Client: The target is a YtkA-like domain-containing protein from Roseobacteraceae, possibly just one domain of it.

Target sequence: MILAAIVSLASSVSADACSGYGEPVVSELQGAPDAYVIVNDVPLSQPFSLRFTVCGEVPVTGIQVDAMMPAHQHGMNYDPSVTDLGLGVFDVHGMLFHMPGIWEVRFDITVGDLTFPYIHRITLR

Starting nanobody: QVQLQESGGGLVQAGGSLRLSCAASGSISSFIFMGWYRQAPGKQREFVAISFGGSSSEAGSVKGRFTISRDNAKNTVYLQMNSLEPEDTAVYYCNVWTPNDNYWGQGTQVTVSA

Folding the sequences together gives this model.
Amino acid sequence: MILAAIVSLASSVSADACSGYGEPVVSELQGAPDAYVIVNDVPLSQPFSLRFTVCGEVPVTGIQVDAMMPAHQHGMNYDPSVTDLGLGVFDVHGMLFHMPGIWEVRFDITVGDLTFPYIHRITLR
Amino acid sequence: QVQLQESGGGLVQAGGSLRLSCAASGSISSFIFMGWYRQAPGKQREFVAISFGGSSSEAGSVKGRFTISRDNAKNTVYLQMNSLEPEDTAVYYCNVWTPNDNYWGQGTQVTVSA
């Protein structure tokens, strides 16, 4: 019975694997996989790292990360680098916020032919 | 707070094996990230292996030679390192991520002689 297989799959997958692994990150697109971010200290004008996790057994084929200040209409001076750790886990290195204020970090995740944008806001004092 | 204690590093000839251990003190759930990173002299720290949610992944450069494993009863993660090459010479760091923070061990030196 198809229903029995679906129930078994659902009980073993996405929500349990990722819950508690950081702050939820919102996507505006319906159907986007759940995602979480861990950001520790964010120093002014010094590099920092974060960890972005896409929940479940989602076959992510691409990721792009950038950030900008909506109030000032400008972003980071340098692109960060991303390391794919497997299991939907990505380390992002070389993030740098050169001004205090609200920064909007955007993660663009590619799954097959689809791209899911995720937005996380960080206030740097 | 999580405290990490690495062991098992040392000097080994090329082709040899070492097993690194990282014991975490305190209570750690089976769903946190535990992993290994390494830093060779003059290079940036790089990913080696991660264990998460009962699954594991190793970096491409060590896949097939290194294996991460976990013993939840002992709160310990292991890195089995086989077919070691001089390019594997580095300080190996245990890394644990919780929902609120991450923790690094002090590192253990692995030296692979030709």
């Amino acid at each position: 019975m198809i229903l029995a297989a679906i129930v078994s799959l659902a009980s073993s997958v996405s929500a349990d694997a990722c819950s508690g692994y950081g702050e939820p990150v919102v996507s505006e697109l319906q159907g986007a996989p759940d995602a979480y971010v861990i950001v520790n200290d964010v120093p002014l004008s010094q590099p920092f790292s974060l960890r972005f996790t896409v929940c479940g057994e989602v076959p992510v084929t691409g990721i792009q990360v950038d950030a900008m200040m909506p109030a000032h209409q400008h972003g980071m001076n340098y692109d960060p680098s991303v390391t794919d750790l497997g299991l939907g886990v990505f380390d992002v290195h070389g993030m740098l916020f050169h001004m205090p204020g609200i920064w909007e970090v955007r993660f663009d995740i590619t799954v097959g032919d689809l791209t899911f944008p995720y937005i996380h806001r960080i206030t740097l004092r | 707070q999580v405290q990490l204690q690495e062991s098992g590093g040392g000097l080994v000839q090329a082709g040899g094996s070492l097993r690194l251990s990282c014991a975490a003190s305190g209570s750690i759930s089976s769903f946190i990230f535990m992993g290994w990173y390494r830093q060779a002299p003059g290079k940036q720290r790089e990913f080696v292996a991660i264990s998460f949610g009962g699954s594991s992944s190793e970096a491409g450069s060590v896949k097939g030679r290194f294996t991460i494993s976990r013993d939840n009863a002992k709160n310990t993660v292991y890195l089995q390192m086989n077919s070691l090459e001089p390019e594997d010479t580095a300080v190996y760091y245990c890394n644990v991520w919780t929902p609120n923070d991450n923790y690094w061990g002090q590192g253990t030196q692995v030296t692979v002689s030709a």

Consultant: Every structure and binding effect discussed here is computed rather than measured.

Client: Numbering each chain sequentially, what happens with Ile50 to Tyr and Pro99 to Ser in the nanobody?

Consultant: Predicted binding is much weaker than for the starting design, our incumbent. Ile50 in CDR2 rests against target Leu85, while Pro99 in CDR3 only grazes the target. The candidate has no reliable pose, so its contacts are unknown. Tyrosine may be too bulky beside Leu85, but either substitution could be responsible.

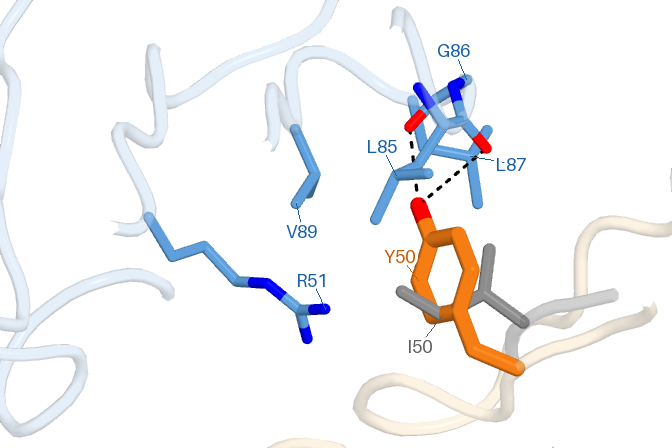
Ile50 to Tyr near target Arg51, Leu85, Leu87 and Val89, with the old side chain gray, the new one orange and target residues blue. The close-ups each come from a single predicted structure, whose polar contacts are dashed; the description keeps to bonds found in a majority of the models.

Client: What about Phe33 to Leu with Phe52 to Tyr?

Consultant: This scores far below the incumbent. Phe33 in CDR1 lies against target Tyr21, Arg51 and Val89, and Phe52 in CDR2 against target Tyr21, Leu87 and Val89. No dependable pose emerges; shrinking one side chain and adding a hydroxyl to the other may spoil their fit on this largely nonpolar patch.

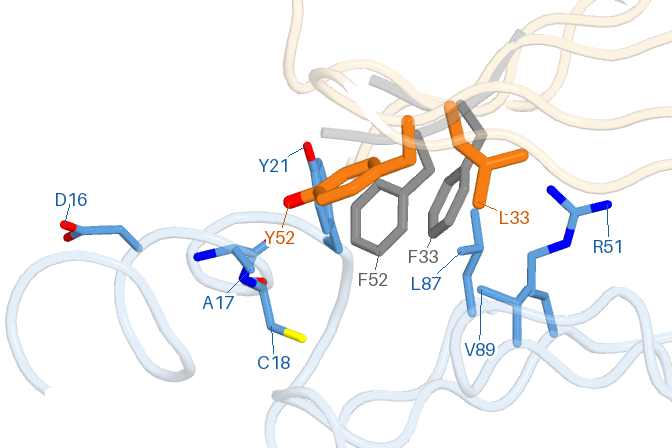
Phe33 to Leu and Phe52 to Tyr, overlaid on the earlier pose, near target Tyr21, Arg51, Leu87 and Val89.

Client: And Ser57 to Met with Asn100 to Leu?

Consultant: The predicted effect is strongly negative. Ser57 in CDR2 hydrogen-bonds to the backbone of target Leu85 and sits against Leu87, whereas Asn100 in CDR3 just brushes target Asn40. The candidate's placement is uncertain, but methionine lacks serine's hydroxyl, a plausible cost.

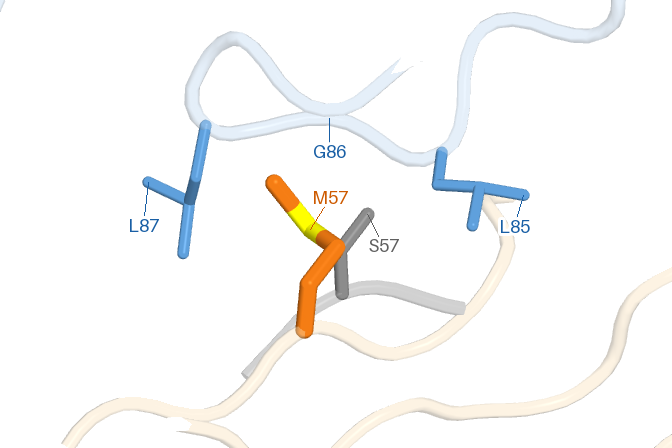
Ser57 to Met beside target Leu85, Gly86 and Leu87.

Client: Suppose we combine Phe33 to Gln, Phe52 to Trp and Asn95 to Ser.

Consultant: Predicted binding weakens sharply, and no trustworthy pose remains. Both phenylalanines contact target Tyr21 and Val89, while Asn95 in CDR3 hardly reaches target Arg51. A polar glutamine and a larger tryptophan may suit that patch poorly, though the effects cannot be separated.

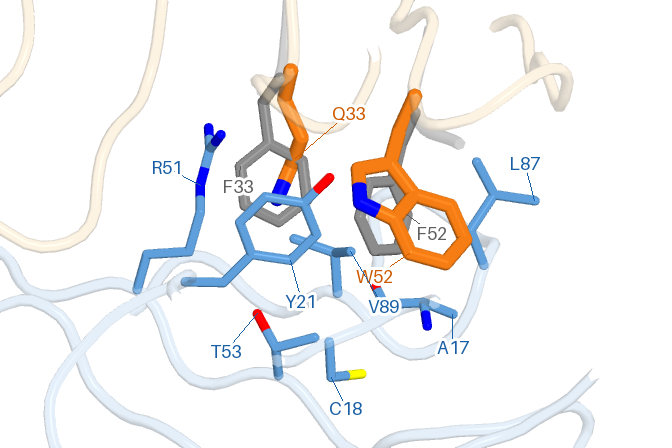
Phe33 to Gln and Phe52 to Trp, superimposed on the earlier pose, near target Tyr21, Arg51, Leu87 and Val89.

Client: How do Ser56 to Gly and Asn95 to Gln fare?

Consultant: They score below the incumbent. Ser56 in CDR2 only skims target Leu87, as Asn95 does target Arg51. The candidate cannot be placed with confidence, and such faint contacts do not explain the decline.

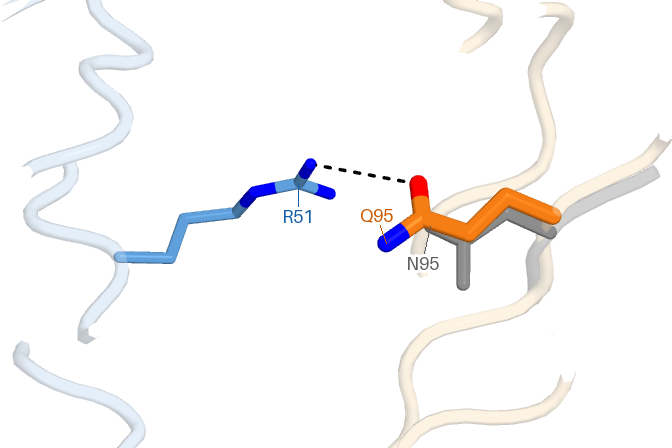
Asn95 to Gln near target Arg51.

Client: What of Phe33 to Leu, Ser55 to Lys and Asn100 to Gly?

Consultant: The set is predicted to be highly deleterious. Phe33 has the broadest contacts of these residues; Ser55 in CDR2 leans on target Leu87, and Asn100 is peripheral. With no reliable pose, losing the aromatic ring is a suspected cause only.

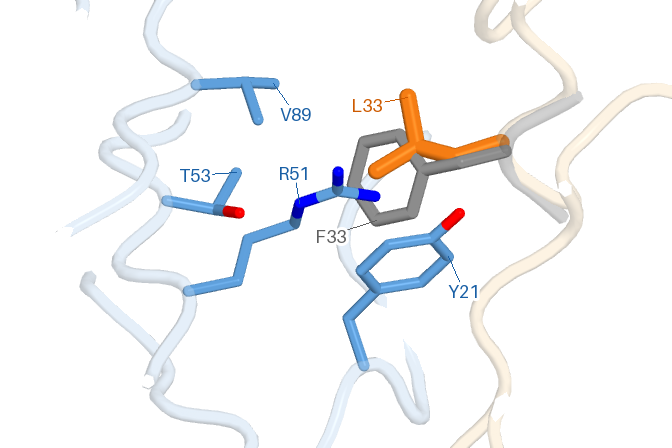
Phe33 to Leu among target Tyr21, Arg51, Thr53 and Val89.

Client: Next is Ser55 to Arg with Pro99 to His.

Consultant: This scores far above the incumbent and replaces it. Where Ser55 rested on target Leu87, Arg55 only brushes Leu87 and Glu57. Pro99 grazed target Gly20, Gly22 and Ile38, and His99 grazes just Ile38. These contacts do not account for the gain. Charge attraction to target Glu57 or a freer CDR3 backbone might contribute, but no salt bridge appears.

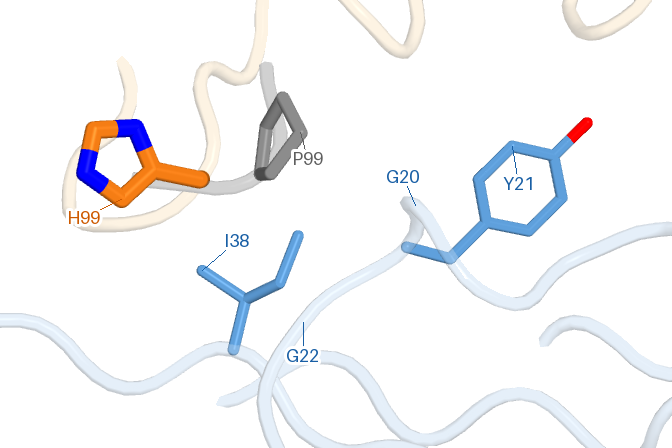
Pro99 to His near target Gly20, Tyr21, Gly22 and Ile38.

Client: On that design, what do Ser30 to Pro, Thr98 to Asn and Asn100 to Arg do?

Consultant: The modelled interface deteriorates. Position 30 in CDR1 makes no steady contact either way, and CDR3 positions 98 and 100 remain faintly in touch around target Ile38. Elsewhere, Phe52 gains packing on target Thr53 and Arg55 on target Leu87. However, Phe33 loses its packing on target Ile38, and framework Tyr37 its hydrogen bond to target Arg51, which may outweigh those gains.

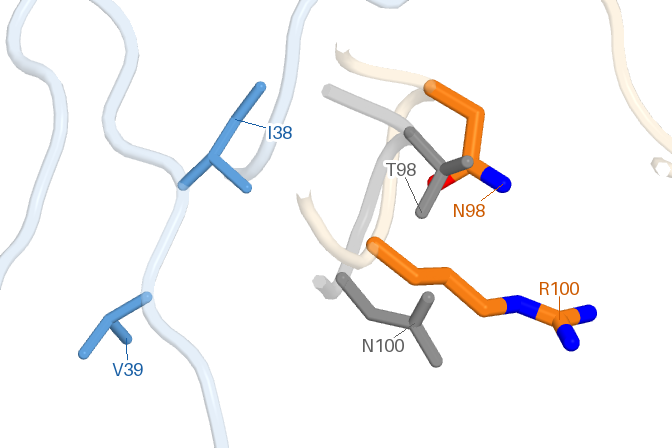
Thr98 to Asn and Asn100 to Arg beside target Ile38 and Val39.

Client: How about Phe52 to Val with Asp101 to Asn?

Consultant: Predicted binding is stronger, making this the incumbent. Val52 keeps the contact with target Tyr21 but gives up Leu87 and Val89. Meanwhile Arg55 settles against target Leu87 and Ser57 against target Gly86, so a smaller residue may let CDR2 sit closer. Position 101 in CDR3 still only skims target Ile38 and Asn40, although removing its charge could also matter.

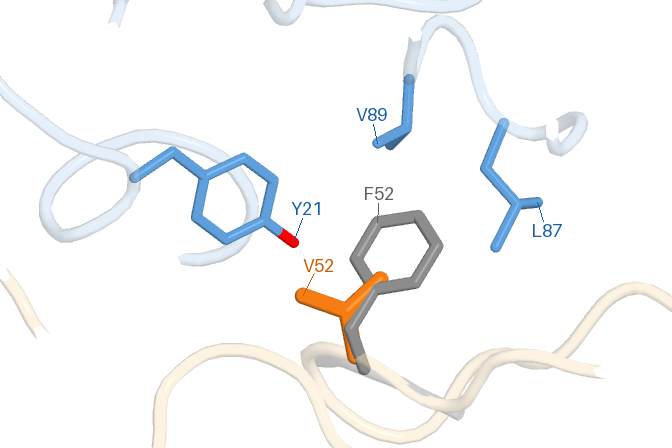
Phe52 to Val near target Tyr21, Leu87 and Val89.

Client: And Phe33 to Tyr with Asn100 to Arg?

Consultant: The predicted effect is negative, and large. Tyr33 retains packing on target Ile38, Arg51 and Val89 and adds a hydrogen bond to Thr53, but loses Phe33's contact with target Tyr21. Arg100 is as peripheral as Asn100. The new bond may not repay the lost aromatic packing, though the arginine could share the blame.

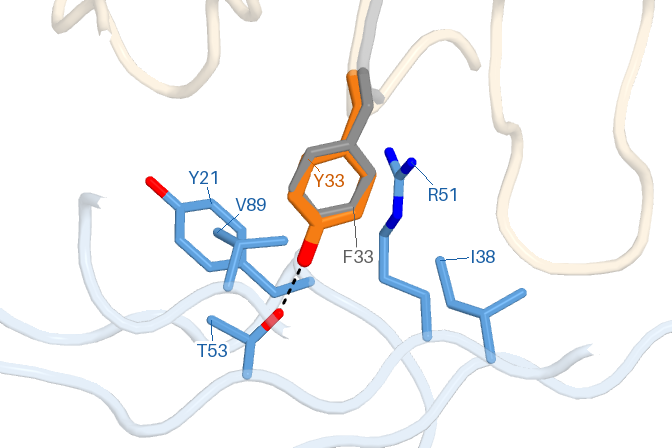
Phe33 to Tyr among target Tyr21, Ile38, Arg51, Thr53 and Val89.

Client: What follows from Ile28 to Thr, His99 to Leu and Asn101 to Gly?

Consultant: The modelled interface improves, and the candidate becomes the incumbent. His99 merely brushed target Ile38; Leu99 nestles against Gly22 and Ile38, and its backbone hydrogen-bonds to target Asn40. Gly101 only grazes Asn40, and position 28 in CDR1 has no steady contact before or after. Trp97 in CDR3 also gains a hydrogen bond to target Asn40, while Phe33 reaches target Thr53 and Val52 target Leu87. Leucine's nonpolar fit and glycine's flexibility may together seat the loop better.

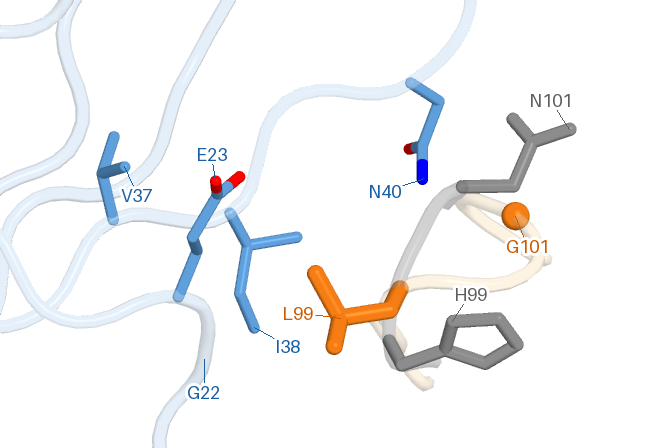
His99 to Leu and Asn101 to Gly near target Gly22, Ile38 and Asn40.

Client: Now take Val52 to Ser, Arg55 to Leu and Asn100 to Tyr.

Consultant: That scores well below the incumbent. Ser52 trades valine's packing on target Tyr21 and Leu87 for a hydrogen bond to Tyr21. Leu55 still lies on Leu87, and Tyr100 stays marginal. Trp97 and Thr98 lose their hydrogen bonds to target Asn40, and Phe33 leaves target Thr53, suggesting a disturbance that extends across the loops.

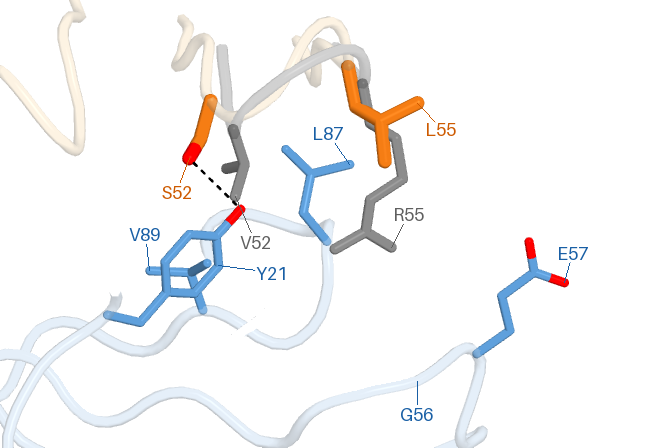
Val52 to Ser and Arg55 to Leu near target Tyr21, Glu57 and Leu87.

Client: What about Leu99 to Tyr with Gly101 to Asn?

Consultant: The pair is predicted to be deleterious. Tyr99 only grazes target Ile38, giving up leucine's packing and backbone bond, and Asn101 adds just a faint touch on Ile38. The bonds from Trp97 and Thr98 to target Asn40 disappear, as does that from Tyr37 to target Arg51. The ring may fit poorly, or the loop may need glycine's freedom.

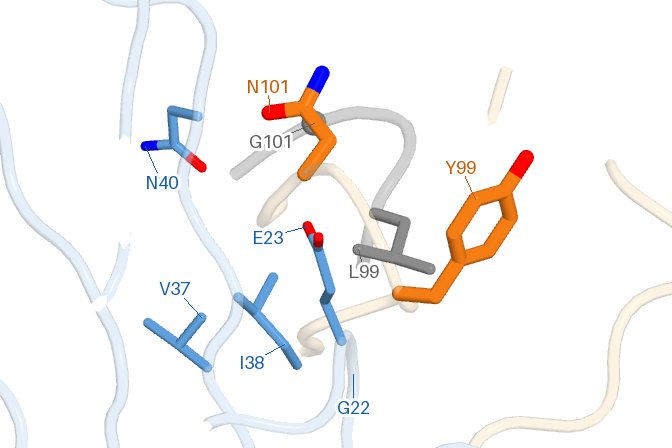
Leu99 to Tyr and Gly101 to Asn near target Gly22, Ile38 and Asn40.

Client: How do Phe33 to Val, Arg55 to Ile and Ser56 to Ile compare?

Consultant: Predicted binding is far weaker. In the incumbent, Phe33 spans target Tyr21, Ile38, Arg51, Thr53 and Val89, while Arg55 lies on target Leu87 and Ser56 skims it. No convincing pose emerges. Valine is probably too short to cover that surface, though the isoleucines may contribute.

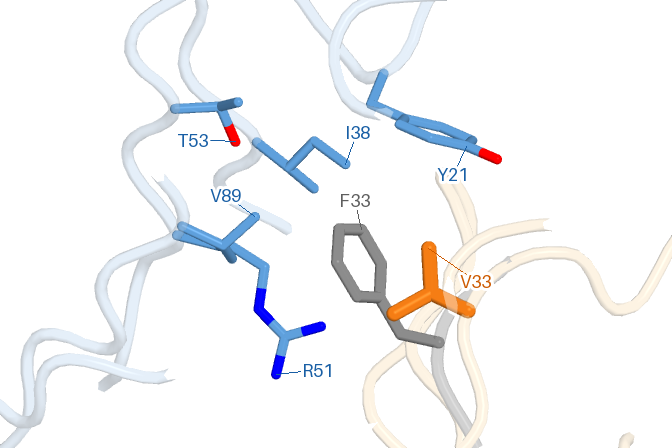
Phe33 to Val amid target Tyr21, Ile38, Arg51, Thr53 and Val89.

Client: Consider Arg55 to Asn, Leu99 to Phe and Gly101 to Asn.

Consultant: The modelled interface deteriorates markedly. Asn55 keeps the contact with target Leu87, but Phe99 only brushes target Gly20 and Ile38. Asn101 gains a backbone hydrogen bond to target Asn40, yet positions 97, 98 and 99 lose theirs, and Tyr37 loses its bond to target Arg51. This resembles the Tyr99 candidate, but both carry Asn101, so the rings alone cannot be blamed.

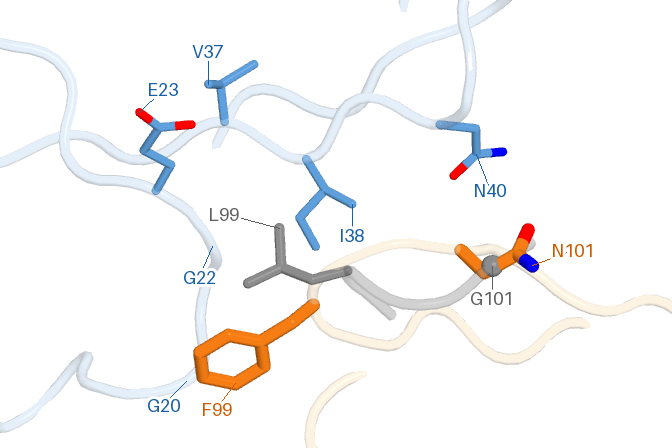
Leu99 to Phe and Gly101 to Asn beside target Gly20, Gly22, Ile38 and Asn40.

Client: And Ile32 to Leu with Ser56 to Asn?

Consultant: The predicted effect is negative. Ile32 in CDR1 fits against target Gly20 and Tyr21, which Leu32 barely reaches; position 56 still only skims target Leu87. Phe33 loses target Thr53, Val52 loses target Leu87, and Trp97 loses its bond to target Asn40. Isoleucine's branching close to the backbone may matter here, since leucine is similarly sized and nonpolar.

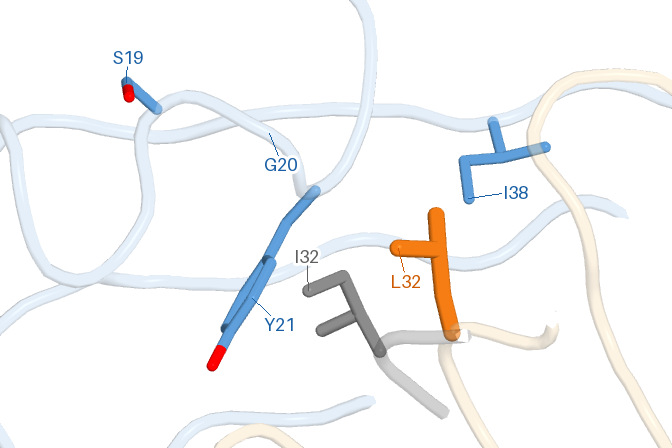
Ile32 to Leu near target Gly20, Tyr21 and Ile38.

Client: What happens with Ile50 to Gln and Ser57 to Phe?

Consultant: The candidate scores far below the incumbent. Gln50 keeps target Leu85, adds Val89, and hydrogen-bonds to the backbone of target Leu85 and Gly86. Phe57 lies along target Leu85, Gly86 and Leu87 but lacks serine's hydrogen bond. Tyr37's bond to target Arg51 and Thr98's to target Asn40 also vanish, so the extra local contacts may come at the price of shifting the nanobody.

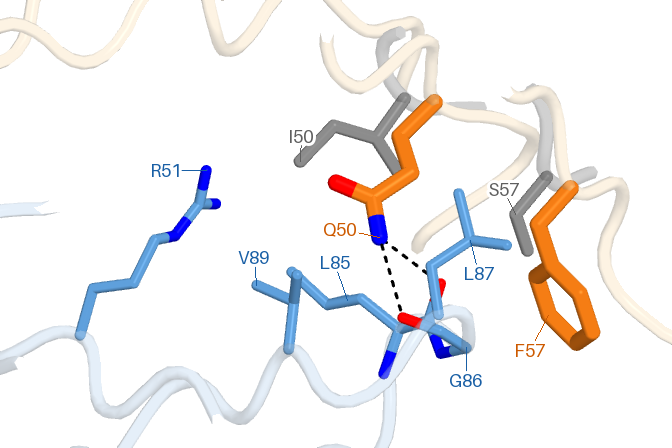
Ile50 to Gln and Ser57 to Phe near target Leu85, Gly86, Leu87 and Val89.

Client: What about Phe33 to Asp, Trp97 to Tyr and Thr98 to Asn?

Consultant: Together they are predicted to be strongly deleterious. Asp33 forms a salt bridge with target Arg51 but surrenders all of phenylalanine's packing. Tyr97 still lies on target Ile38 and Arg51 and bonds to the backbone of Ile38 and Ser49, but loses tryptophan's packing on target Ser49 and Leu50 and its bond to Asn40. Asn98 preserves the backbone bond to Asn40, while Leu99 slips off target Ile38. The new polar links apparently cannot replace the lost nonpolar coverage.

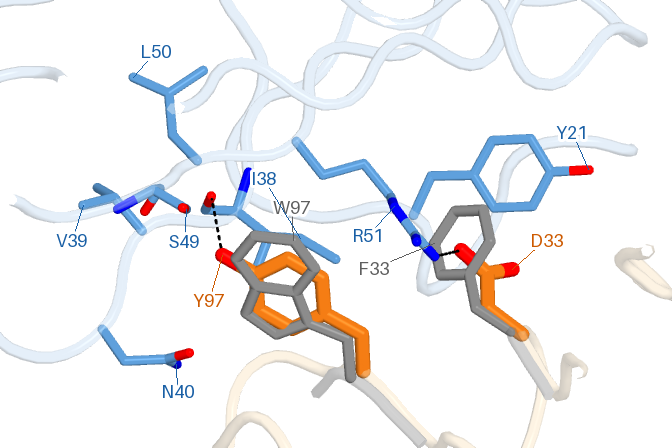
Phe33 to Asp and Trp97 to Tyr near target Tyr21, Ile38, Asn40, Ser49 and Arg51.

Client: And Phe33 to Leu with Trp97 to Pro?

Consultant: Predicted binding drops steeply, with no reliable pose. Both original rings cover target Ile38 and Arg51, and Trp97 also bonds to target Asn40. Removing them probably hollows out the interface, and proline may distort CDR3.

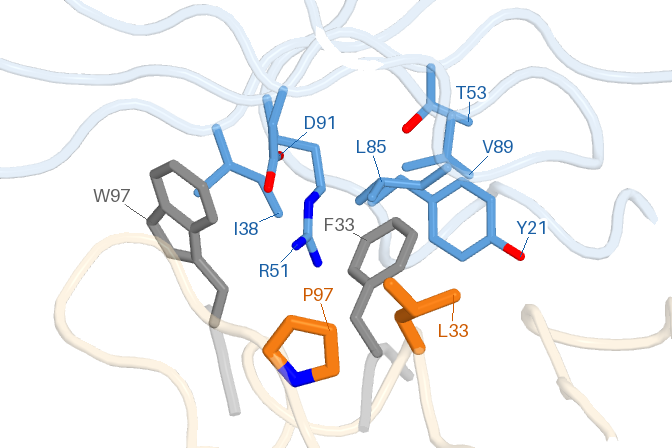
Phe33 to Leu and Trp97 to Pro near target Tyr21, Ile38, Arg51 and Val89.

Client: Which design is best overall?

Consultant: The one carrying Ile28 to Thr, Phe52 to Val, Ser55 to Arg, Pro99 to Leu and Asp101 to Gly. It scores far above the start, with a confidently predicted interface.

Final nanobody: QVQLQESGGGLVQAGGSLRLSCAASGSTSSFIFMGWYRQAPGKQREFVAISVGGRSSEAGSVKGRFTISRDNAKNTVYLQMNSLEPEDTAVYYCNVWTLNGNYWGQGTQVTVSA

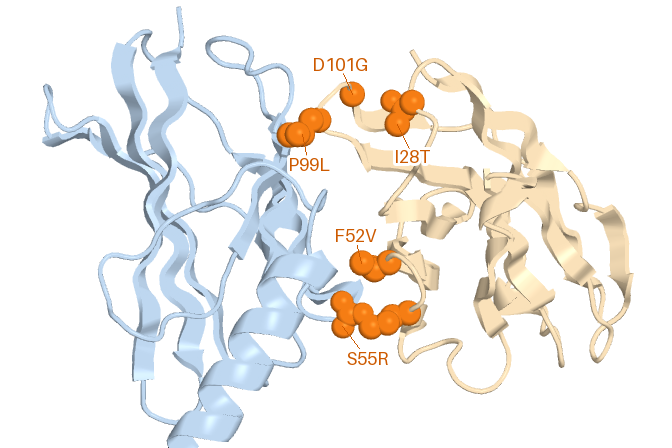
The final complex, with the target pale blue, the nanobody pale orange and side chains that differ from the start as orange spheres.

Client: So what does this target want from a binder?

Consultant: The predictions favor an aromatic core, with Phe33 and Trp97 covering target Ile38 and Arg51, Phe33 also reaching target Tyr21, and Ile32 against target Gly20 and Tyr21. Framework Tyr37 supplies hydrogen bonds to target Arg51 and Asp91.

Around target Leu85 and Leu87, they favor nonpolar Phe47, Ile50 and compact Val52, alongside long, positively charged Arg55 and a small Ser57 that bonds to the target backbone. In CDR3, they favor aliphatic Leu99 against target Gly22 and Ile38, flexible Gly101, and hydrogen bonds to target Asn40 from Trp97 and the backbone of positions 98 and 99.

They disfavor candidates that replace Phe33, put bulky residues at 57 or tyrosine or phenylalanine at 99, or trade nonpolar packing for an isolated hydrogen bond or salt bridge. Because substitutions always came in groups, each single-position preference remains an inference.